# Mutations in a nanobody modelled against pullulanase

The binder covers a face of the target made of several β-strands and the loops beside them, where hydrophobic side chains and exposed backbone lie among charged and polar groups. The target is a 96-residue sequence from a Bacillales pullulanase, and the binder is a 112-residue nanobody (VHH).

Target sequence: MLTVKSYIVGQIKDPFGIISGKRYEFMVHLDIAEDDELFVDGGVSARTIVKVEDDVTSIVSYDLLGTATHQLLEFDLEEDEEAELLQFCKENLPKE

Starting nanobody: EVQLVESGGGLVQAGGSLRLSCVASGITIKNHQMAWYRQPPGNERDWVATIFAEETFYADSVKGRFTVSRDNAKNTLYLQMNSLEPEDTATYYCWDGFNKIWGQGTLVTVSS

Structure prediction before any mutation:
Amino acid sequence: MLTVKSYIVGQIKDPFGIISGKRYEFMVHLDIAEDDELFVDGGVSARTIVKVEDDVTSIVSYDLLGTATHQLLEFDLEEDEEAELLQFCKENLPKE
Amino acid sequence: EVQLVESGGGLVQAGGSLRLSCVASGITIKNHQMAWYRQPPGNERDWVATIFAEETFYADSVKGRFTVSRDNAKNTLYLQMNSLEPEDTATYYCWDGFNKIWGQGTLVTVSS
Repeated sequence: MLTVKSYIVGQIKDPFGIISGKRYEFMVHLDIAEDDELFVDGGVSARTIVKVEDDVTSIVSYDLLGTATHQLLEFDLEEDEEAELLQFCKENLPKE
Repeated sequence: EVQLVESGGGLVQAGGSLRLSCVASGITIKNHQMAWYRQPPGNERDWVATIFAEETFYADSVKGRFTVSRDNAKNTLYLQMNSLEPEDTATYYCWDGFNKIWGQGTLVTVSS
């Protein structure tokens, strides 16, 4: 179960019109309990690239990062956690 | 064009205070992961403090002395530095983690 403290999102520019669909970059600051194995002093964030094409939203890629120092954390979300991240991104895409 | 411009550096006596500013242009920094780093003369760039939305984080060496904050109306990130020590001498850089952009730096010199 992922809990989100805060997030920011922006649309990735495609000035040459090469990419099909729209792509967004999310930075999602996660609320991780101290007894969770994902816990990191300085916080955990998920940088998530999302594609929207024909009303289908999918994760292109994500990285787990330390929130304070932005260092890459070398572990992955479980499949159910990744699905929760995708659902959060779907619900929070910029309007229009 | 996205740009971060630091200011407020200078020469200060040990025990003194300075407030650094980082003004963003070309973007709004509201809610962004923003950070201060510093590079002492002849050394690598070290992390100082981070703010993401309303949450703040500090390196152990500055906890209790430095405060990072953001003024959304002015699109400006601040670093309040109190009880300065000669070891705080460095060029201080602003960083936007969402856009992955650095400022040019502002020099802080703390004399004993």

All structures and outcomes here come from computation, and no affinity has been measured. Numbering is sequential along each chain and follows no antibody scheme. Each round mutates the working design, the best so far, and is compared with it.

In the starting model, the nanobody's CDR2 reaches target K5, M27, H29 and G42. CDR3 lies against I8 to G10, E25, M27 and H70, and CDR1 touches I8. The target's T67 to T69 loop meets CDR1, CDR2 and the binder's framework residue W47.

## Round 1: G97->H

G97->H in CDR3 gives a poorer predicted binder. The glycine only grazes target H70, and with histidine the model cannot place the nanobody reliably. The ring may be hard to accommodate here, but there are no dependable new contacts to confirm this. G97 stays.

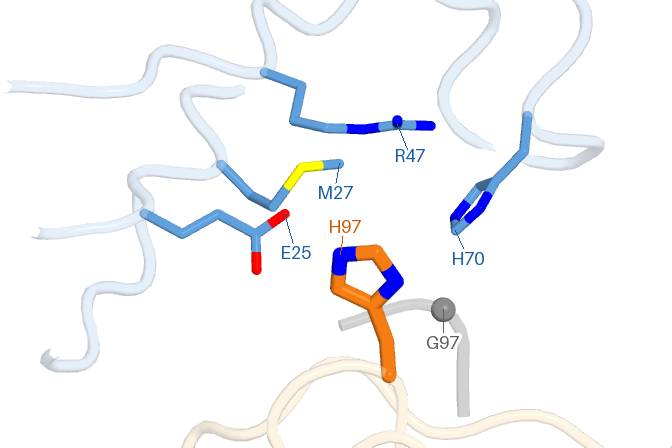
G97->H near target E25, M27, R47 and H70, with the old side chain gray, the new one orange and target residues blue. The close-ups each come from a single predicted structure, whose polar contacts are dashed; some don't hold up in repeat predictions, and the text doesn't count them.

## Round 2: H32->S

With H32->S in CDR1, the nanobody is more likely to bind, by the model. Histidine rests against target I8, whereas serine hardly reaches it, and binder F57 gains contact with target G43. The smaller side chain may let neighbouring residues settle better. S32 enters the working design.

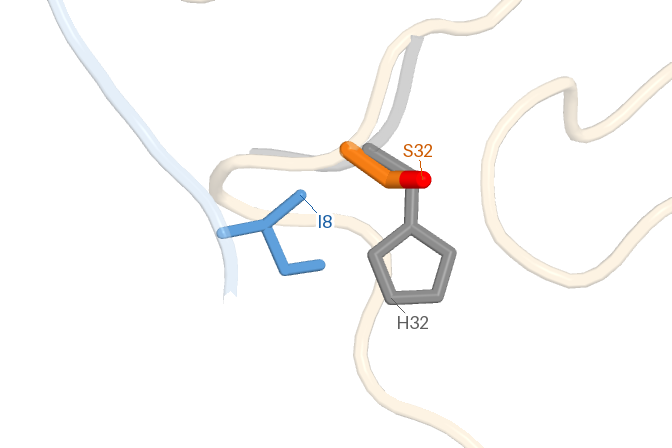
H32->S beside target I8.

## Round 3: G97->H

G97->H, now tried alongside S32, makes a much poorer predicted binder. In the working design, the backbone of G97 forms a hydrogen bond with target R47. Histidine again leaves the placement uncertain, perhaps because it disturbs this close approach of CDR3. Glycine is retained.

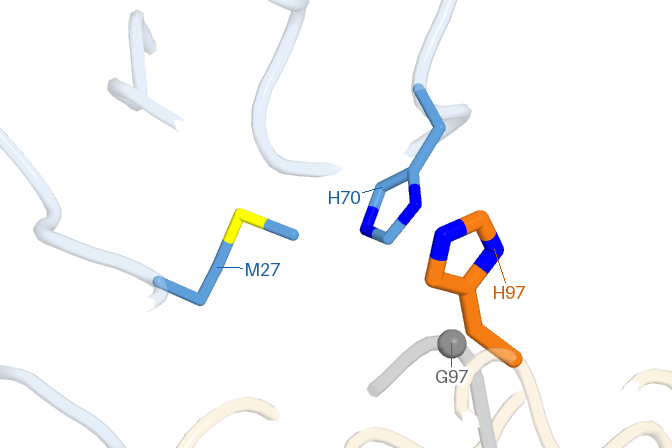
G97->H with target M27 and H70.

## Round 4: F57->S

F57->S in CDR2 leaves the design far less likely to bind in the model. The phenyl ring covers target G42, G43, T67 and A68, and the serine variant has no dependable docked position. Glycine and alanine leave backbone accessible to a flat ring, a surface that serine is probably too short to cover. F57 stays.

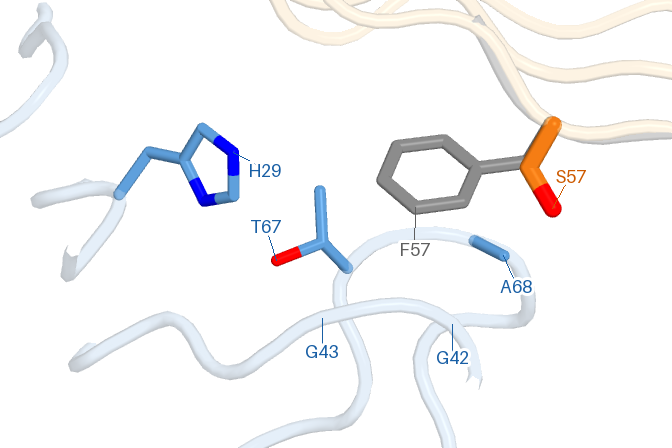
F57->S, laid onto the earlier design's pose, with target H29, G42, G43, T67 and A68.

## Round 5: S32->M

A much poorer predicted binder results from S32->M. Serine makes only glancing contact with target I8. Although methionine could in principle pair with that hydrophobic side chain, the model finds no convincing arrangement of the complex, which suggests limited room at this CDR1 position. Serine remains.

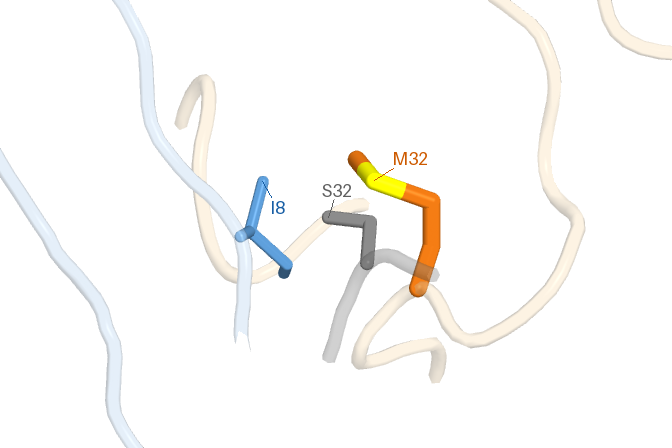
S32->M next to target I8.

## Round 6: Q33->H

Q33->H in CDR1 makes binding less likely, by the model. Glutamine hydrogen-bonds to the backbone of target T67 and to H70. Histidine preserves these bonds and also leans against H70, while binder Y37 gains a hydrogen bond to H70 and binder F52 and E55 reach target S6.

However, binder F57 loses target G43 and binder F98 loses M27. These losses may outweigh the gains, though the contacts do not settle the matter. The mutation is dropped.

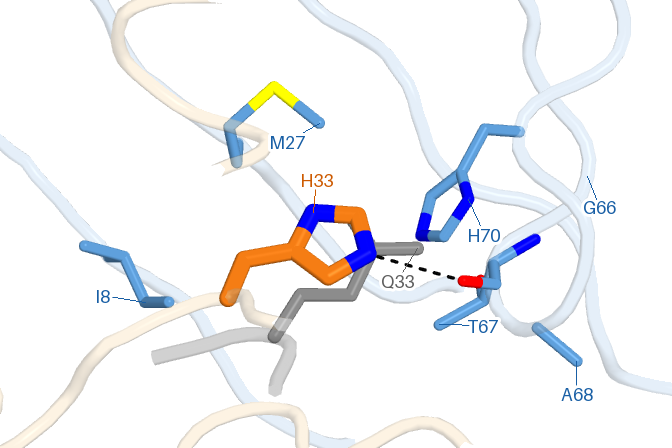
Q33->H among target I8, M27, G66, T67, A68 and H70.

## Round 7: A35->L

A35->L, at the end of CDR1, yields a better predicted binder. Alanine has no persistent contact with the target, whereas leucine reaches T69. The backbone of binder G97 also gains a hydrogen bond to target H70, and binder F57 lets go of G43. The longer aliphatic side chain plausibly fills a gap beside the target loop. L35 is carried forward.

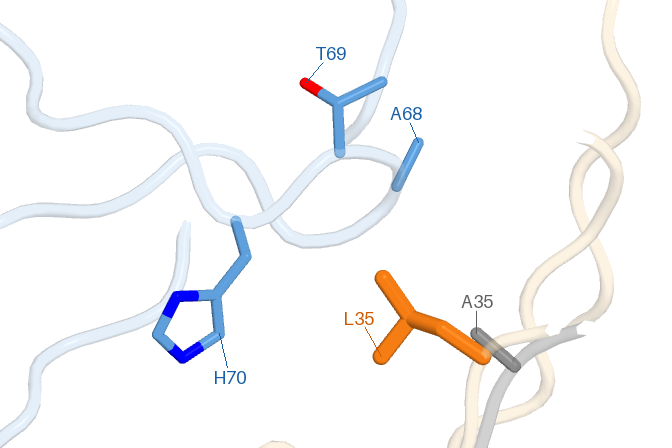
A35->L near target A68, T69 and H70.

## Round 8: Q33->Y

By the model, Q33->Y makes the nanobody far more likely to bind. Tyrosine keeps the hydrogen bond to the backbone of target T67 and gives up glutamine's bond to H70, while its ring lies against M27, T67 and H70. Elsewhere, binder E55 settles against target K5, and the G97 backbone bond to H70 disappears.

Tyrosine seems to suit this site because it combines hydrogen bonding with a broad ring that bridges the strand and the loop. Y33 joins S32 and L35 in the working design.

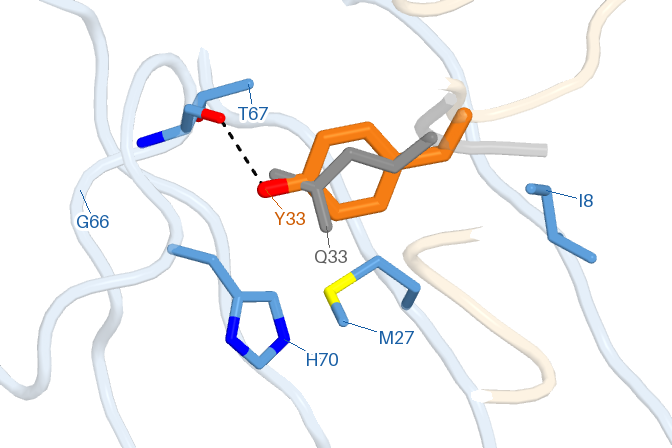
Q33->Y among target I8, M27, G66, T67 and H70.

## Round 9: F57->L

The F57->L variant is a much poorer predicted binder. Leucine touches the same target residues as phenylalanine: G42, T67 and A68. Binder F98 loses target G10, and the G97 backbone regains its bond to H70. These shifts hardly explain so large a decline. Together with the serine result, it suggests that the site needs a broad, flat side chain and that hydrophobicity alone is insufficient. F57 is kept.

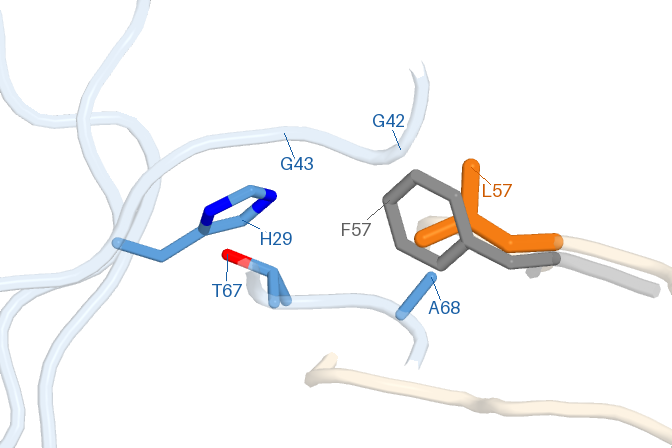
F57->L with target H29, G42, G43, T67 and A68.

## Round 10: T50->Y

After T50->Y in CDR2, modelled binding is far less likely. Threonine sits against target A68 and hydrogen-bonds to its backbone, while the tyrosine variant cannot be positioned with confidence. A hydroxyl on so long a side chain is unlikely to reproduce that short-range bond, and the ring probably crowds the loop. T50 remains.

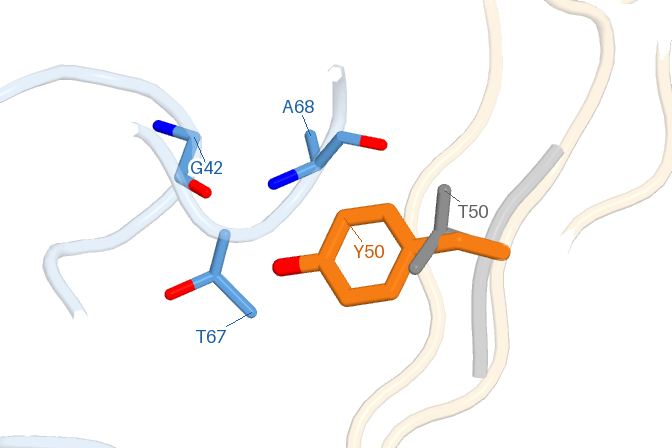
T50->Y, laid onto the earlier design's pose, with target G42, T67 and A68.

## Round 11: A53->P

A53->P in CDR2 leaves predicted binding about the same. Alanine brushes target S6, whereas proline rests on I8. Binder Y33 adds a hydrogen bond to target H70 and binder F52 reaches S6, but binder E55 no longer lies against K5. The position appears to tolerate a compact, rigid residue without benefiting from it, and A53 stays.

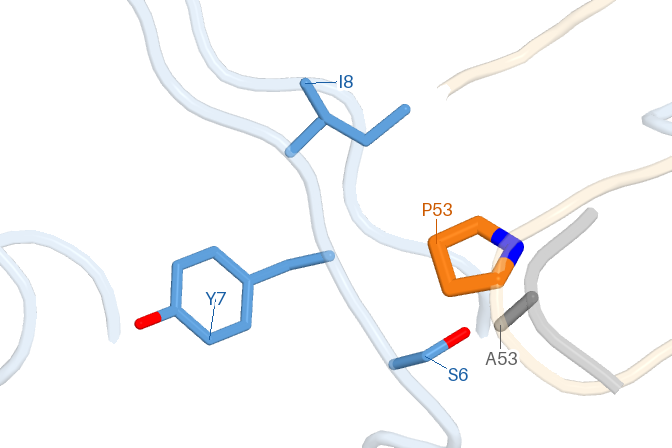
A53->P beside target S6, Y7 and I8.

## Round 12: F52->I

F52->I in CDR2 produces a much poorer predicted binder. Phenylalanine spans target I8, M27, H29 and T67, but isoleucine reaches only H29 and T67. Binder F57 also loses T67, while the G97 backbone gains a bond to target H70. The shorter, branched side chain probably leaves the hydrophobic I8 and M27 patch less well covered. Phenylalanine is retained.

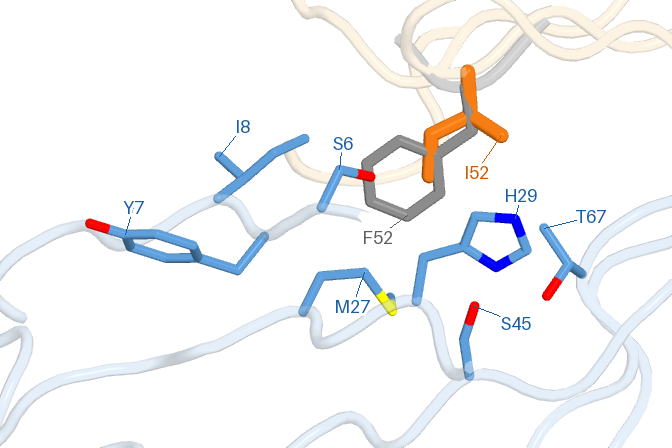
F52->I with target S6, Y7, I8, M27, H29, S45 and T67.

## Round 13: E55->Q

With E55->Q in CDR2, the modelled likelihood of binding hardly changes. Glutamate forms a salt bridge with target K5 and a hydrogen bond with H29. Glutamine loses these interactions but lies against both residues, and binder F57 gains contact with H29. A neutral side chain of similar shape seems sufficient, so the salt bridge appears dispensable. The working design keeps E55.

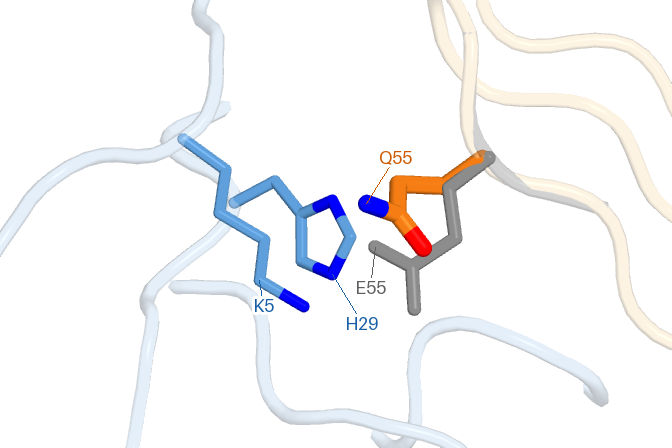
E55->Q near target K5 and H29.

## Round 14: G97->D

G97->D is neither a better nor a poorer predicted binder to any clear degree. In place of glycine's backbone bond to target R47, aspartate forms a salt bridge with R47 and touches and hydrogen-bonds to H70. It also brings its negative charge close to target E25.

Binder L35 gains target H70, and binder F52 and E55 reach S6, but binder W95 loses H70 and binder F98 loses I8 and V9. The new polar interactions may be offset by repulsion and reduced aromatic contact. Position 97 can thus accept a side chain, although histidine fares poorly. G97 stays.

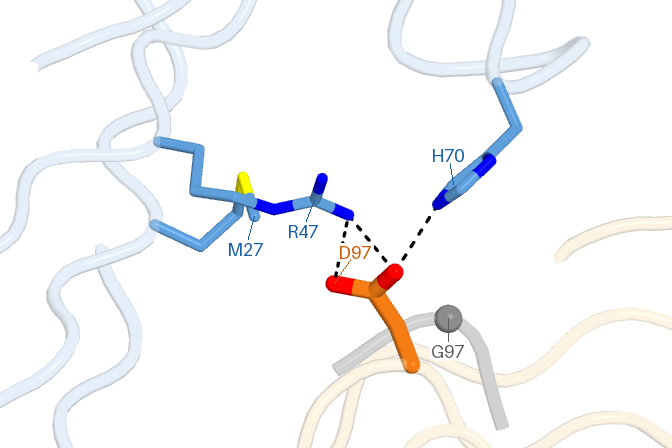
G97->D with target M27, R47 and H70.

## Round 15: Y33->H

Y33->H makes the design far less likely to bind, according to the model. Histidine keeps the contact and backbone hydrogen bond with target T67 but loses tyrosine's contacts with M27 and H70. The binder's G97 backbone picks up a bond to H70. Since glutamine, histidine and tyrosine all bond to T67, tyrosine's advantage probably comes from its wider coverage, notably of M27. Y33 is kept.

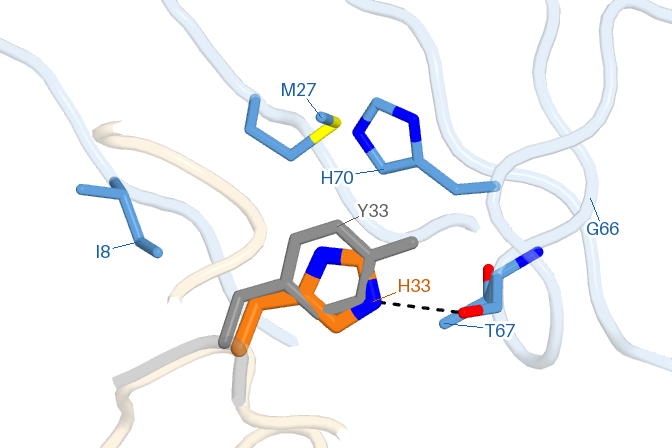
Y33->H among target I8, M27, G66, T67 and H70.

## Round 16: F98->L

F98->L in CDR3 is a poorer predicted binder. Phenylalanine lies across target I8, V9, G10, E25, F26 and M27, and its backbone hydrogen-bonds to R47. Leucine retains only M27. Binder F52 and E55 gain target S6, while E55 ceases to lie against K5. A flat ring likely fits the strand surface around G10 better than a branched side chain does. F98 remains.

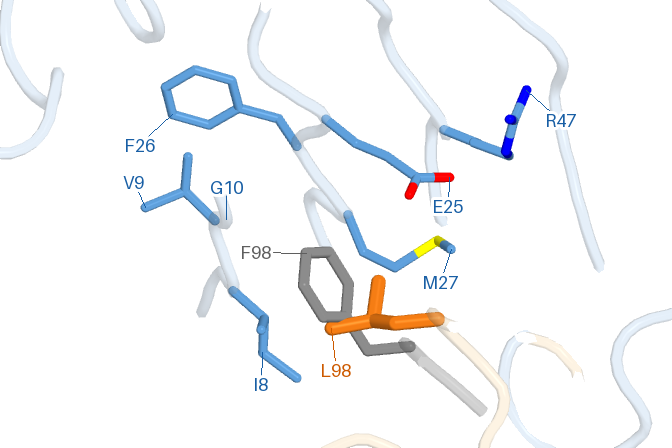
F98->L with target I8, V9, G10, E25, F26, M27 and R47.

## Round 17: S32->Y

The model rates S32->Y as far less likely to bind. Despite its size, tyrosine only skims target I8, as serine does. Binder Y33 gains a hydrogen bond to target H70, binder F52 reaches S6, and binder E55 no longer rests on K5. These changes do not account for the decline, but histidine, methionine and tyrosine all trail serine, which points to a preference for a small residue. S32 stays.

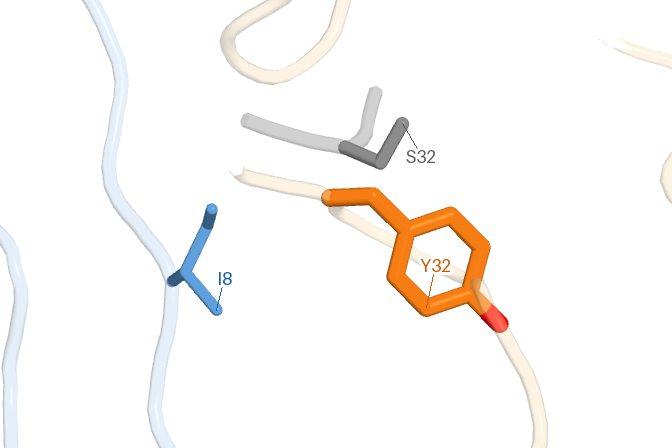
S32->Y beside target I8.

## Round 18: E55->R

E55->R results in a much poorer predicted binder. Glutamate pairs with target K5 and hydrogen-bonds to H29, whereas the arginine variant has no reliable placement. Because neutral glutamine is tolerated, loss of the salt bridge is an unlikely explanation on its own. A positive charge facing K5, arginine's greater length, or both are more plausible causes. E55 is retained.

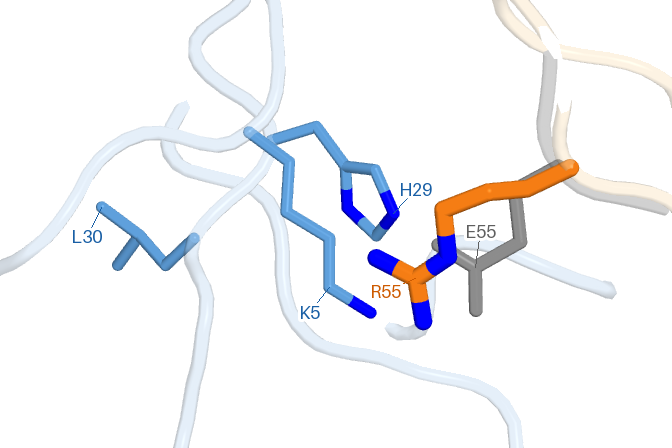
E55->R, laid onto the earlier design's pose, with target K5, H29 and L30.

## The final design

The best design carries H32->S + Q33->Y + A35->L. It is a much better predicted binder than the starting nanobody, and its interface is modelled with confidence.

Final nanobody: EVQLVESGGGLVQAGGSLRLSCVASGITIKNSYMLWYRQPPGNERDWVATIFAEETFYADSVKGRFTVSRDNAKNTLYLQMNSLEPEDTATYYCWDGFNKIWGQGTLVTVSS

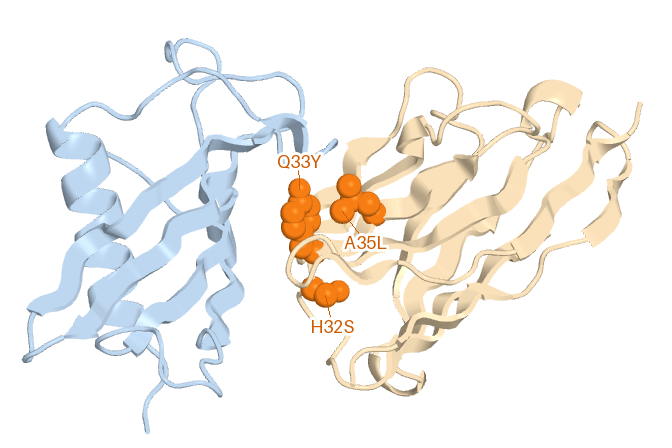
The final complex, with the target pale blue, the binder pale orange and the side chains that differ from the start as orange spheres.

## What the predictions favor on this target

The predictions favor aromatic rings spread over the target's strands and adjoining loops. Binder Y33 bridges target M27, T67 and H70. Binder F52 covers target I8, M27, H29 and T67, binder F57 covers G42, T67 and A68, and binder F98 lies over I8 to G10 and E25 to M27. Every smaller replacement tried at these positions lowers predicted binding, even when it is hydrophobic.

Along the target's T67 to T69 loop, the model prefers leucine at binder position 35 and compact threonine at 50, where it bonds to the A68 backbone. Binder W47 also bonds to that backbone and binder W95 rests on target H70, but neither tryptophan is tested by mutation.

Around these contacts, the predictions favor a small residue such as serine at binder position 32. They accept alanine or proline at 53, glutamate or glutamine at 55, and glycine or aspartate at 97, so a salt bridge at 55 or 97 brings no clear advantage. They argue against bulk at 32 and 50, histidine at 33 and 97, and arginine at 55, opposite target K5.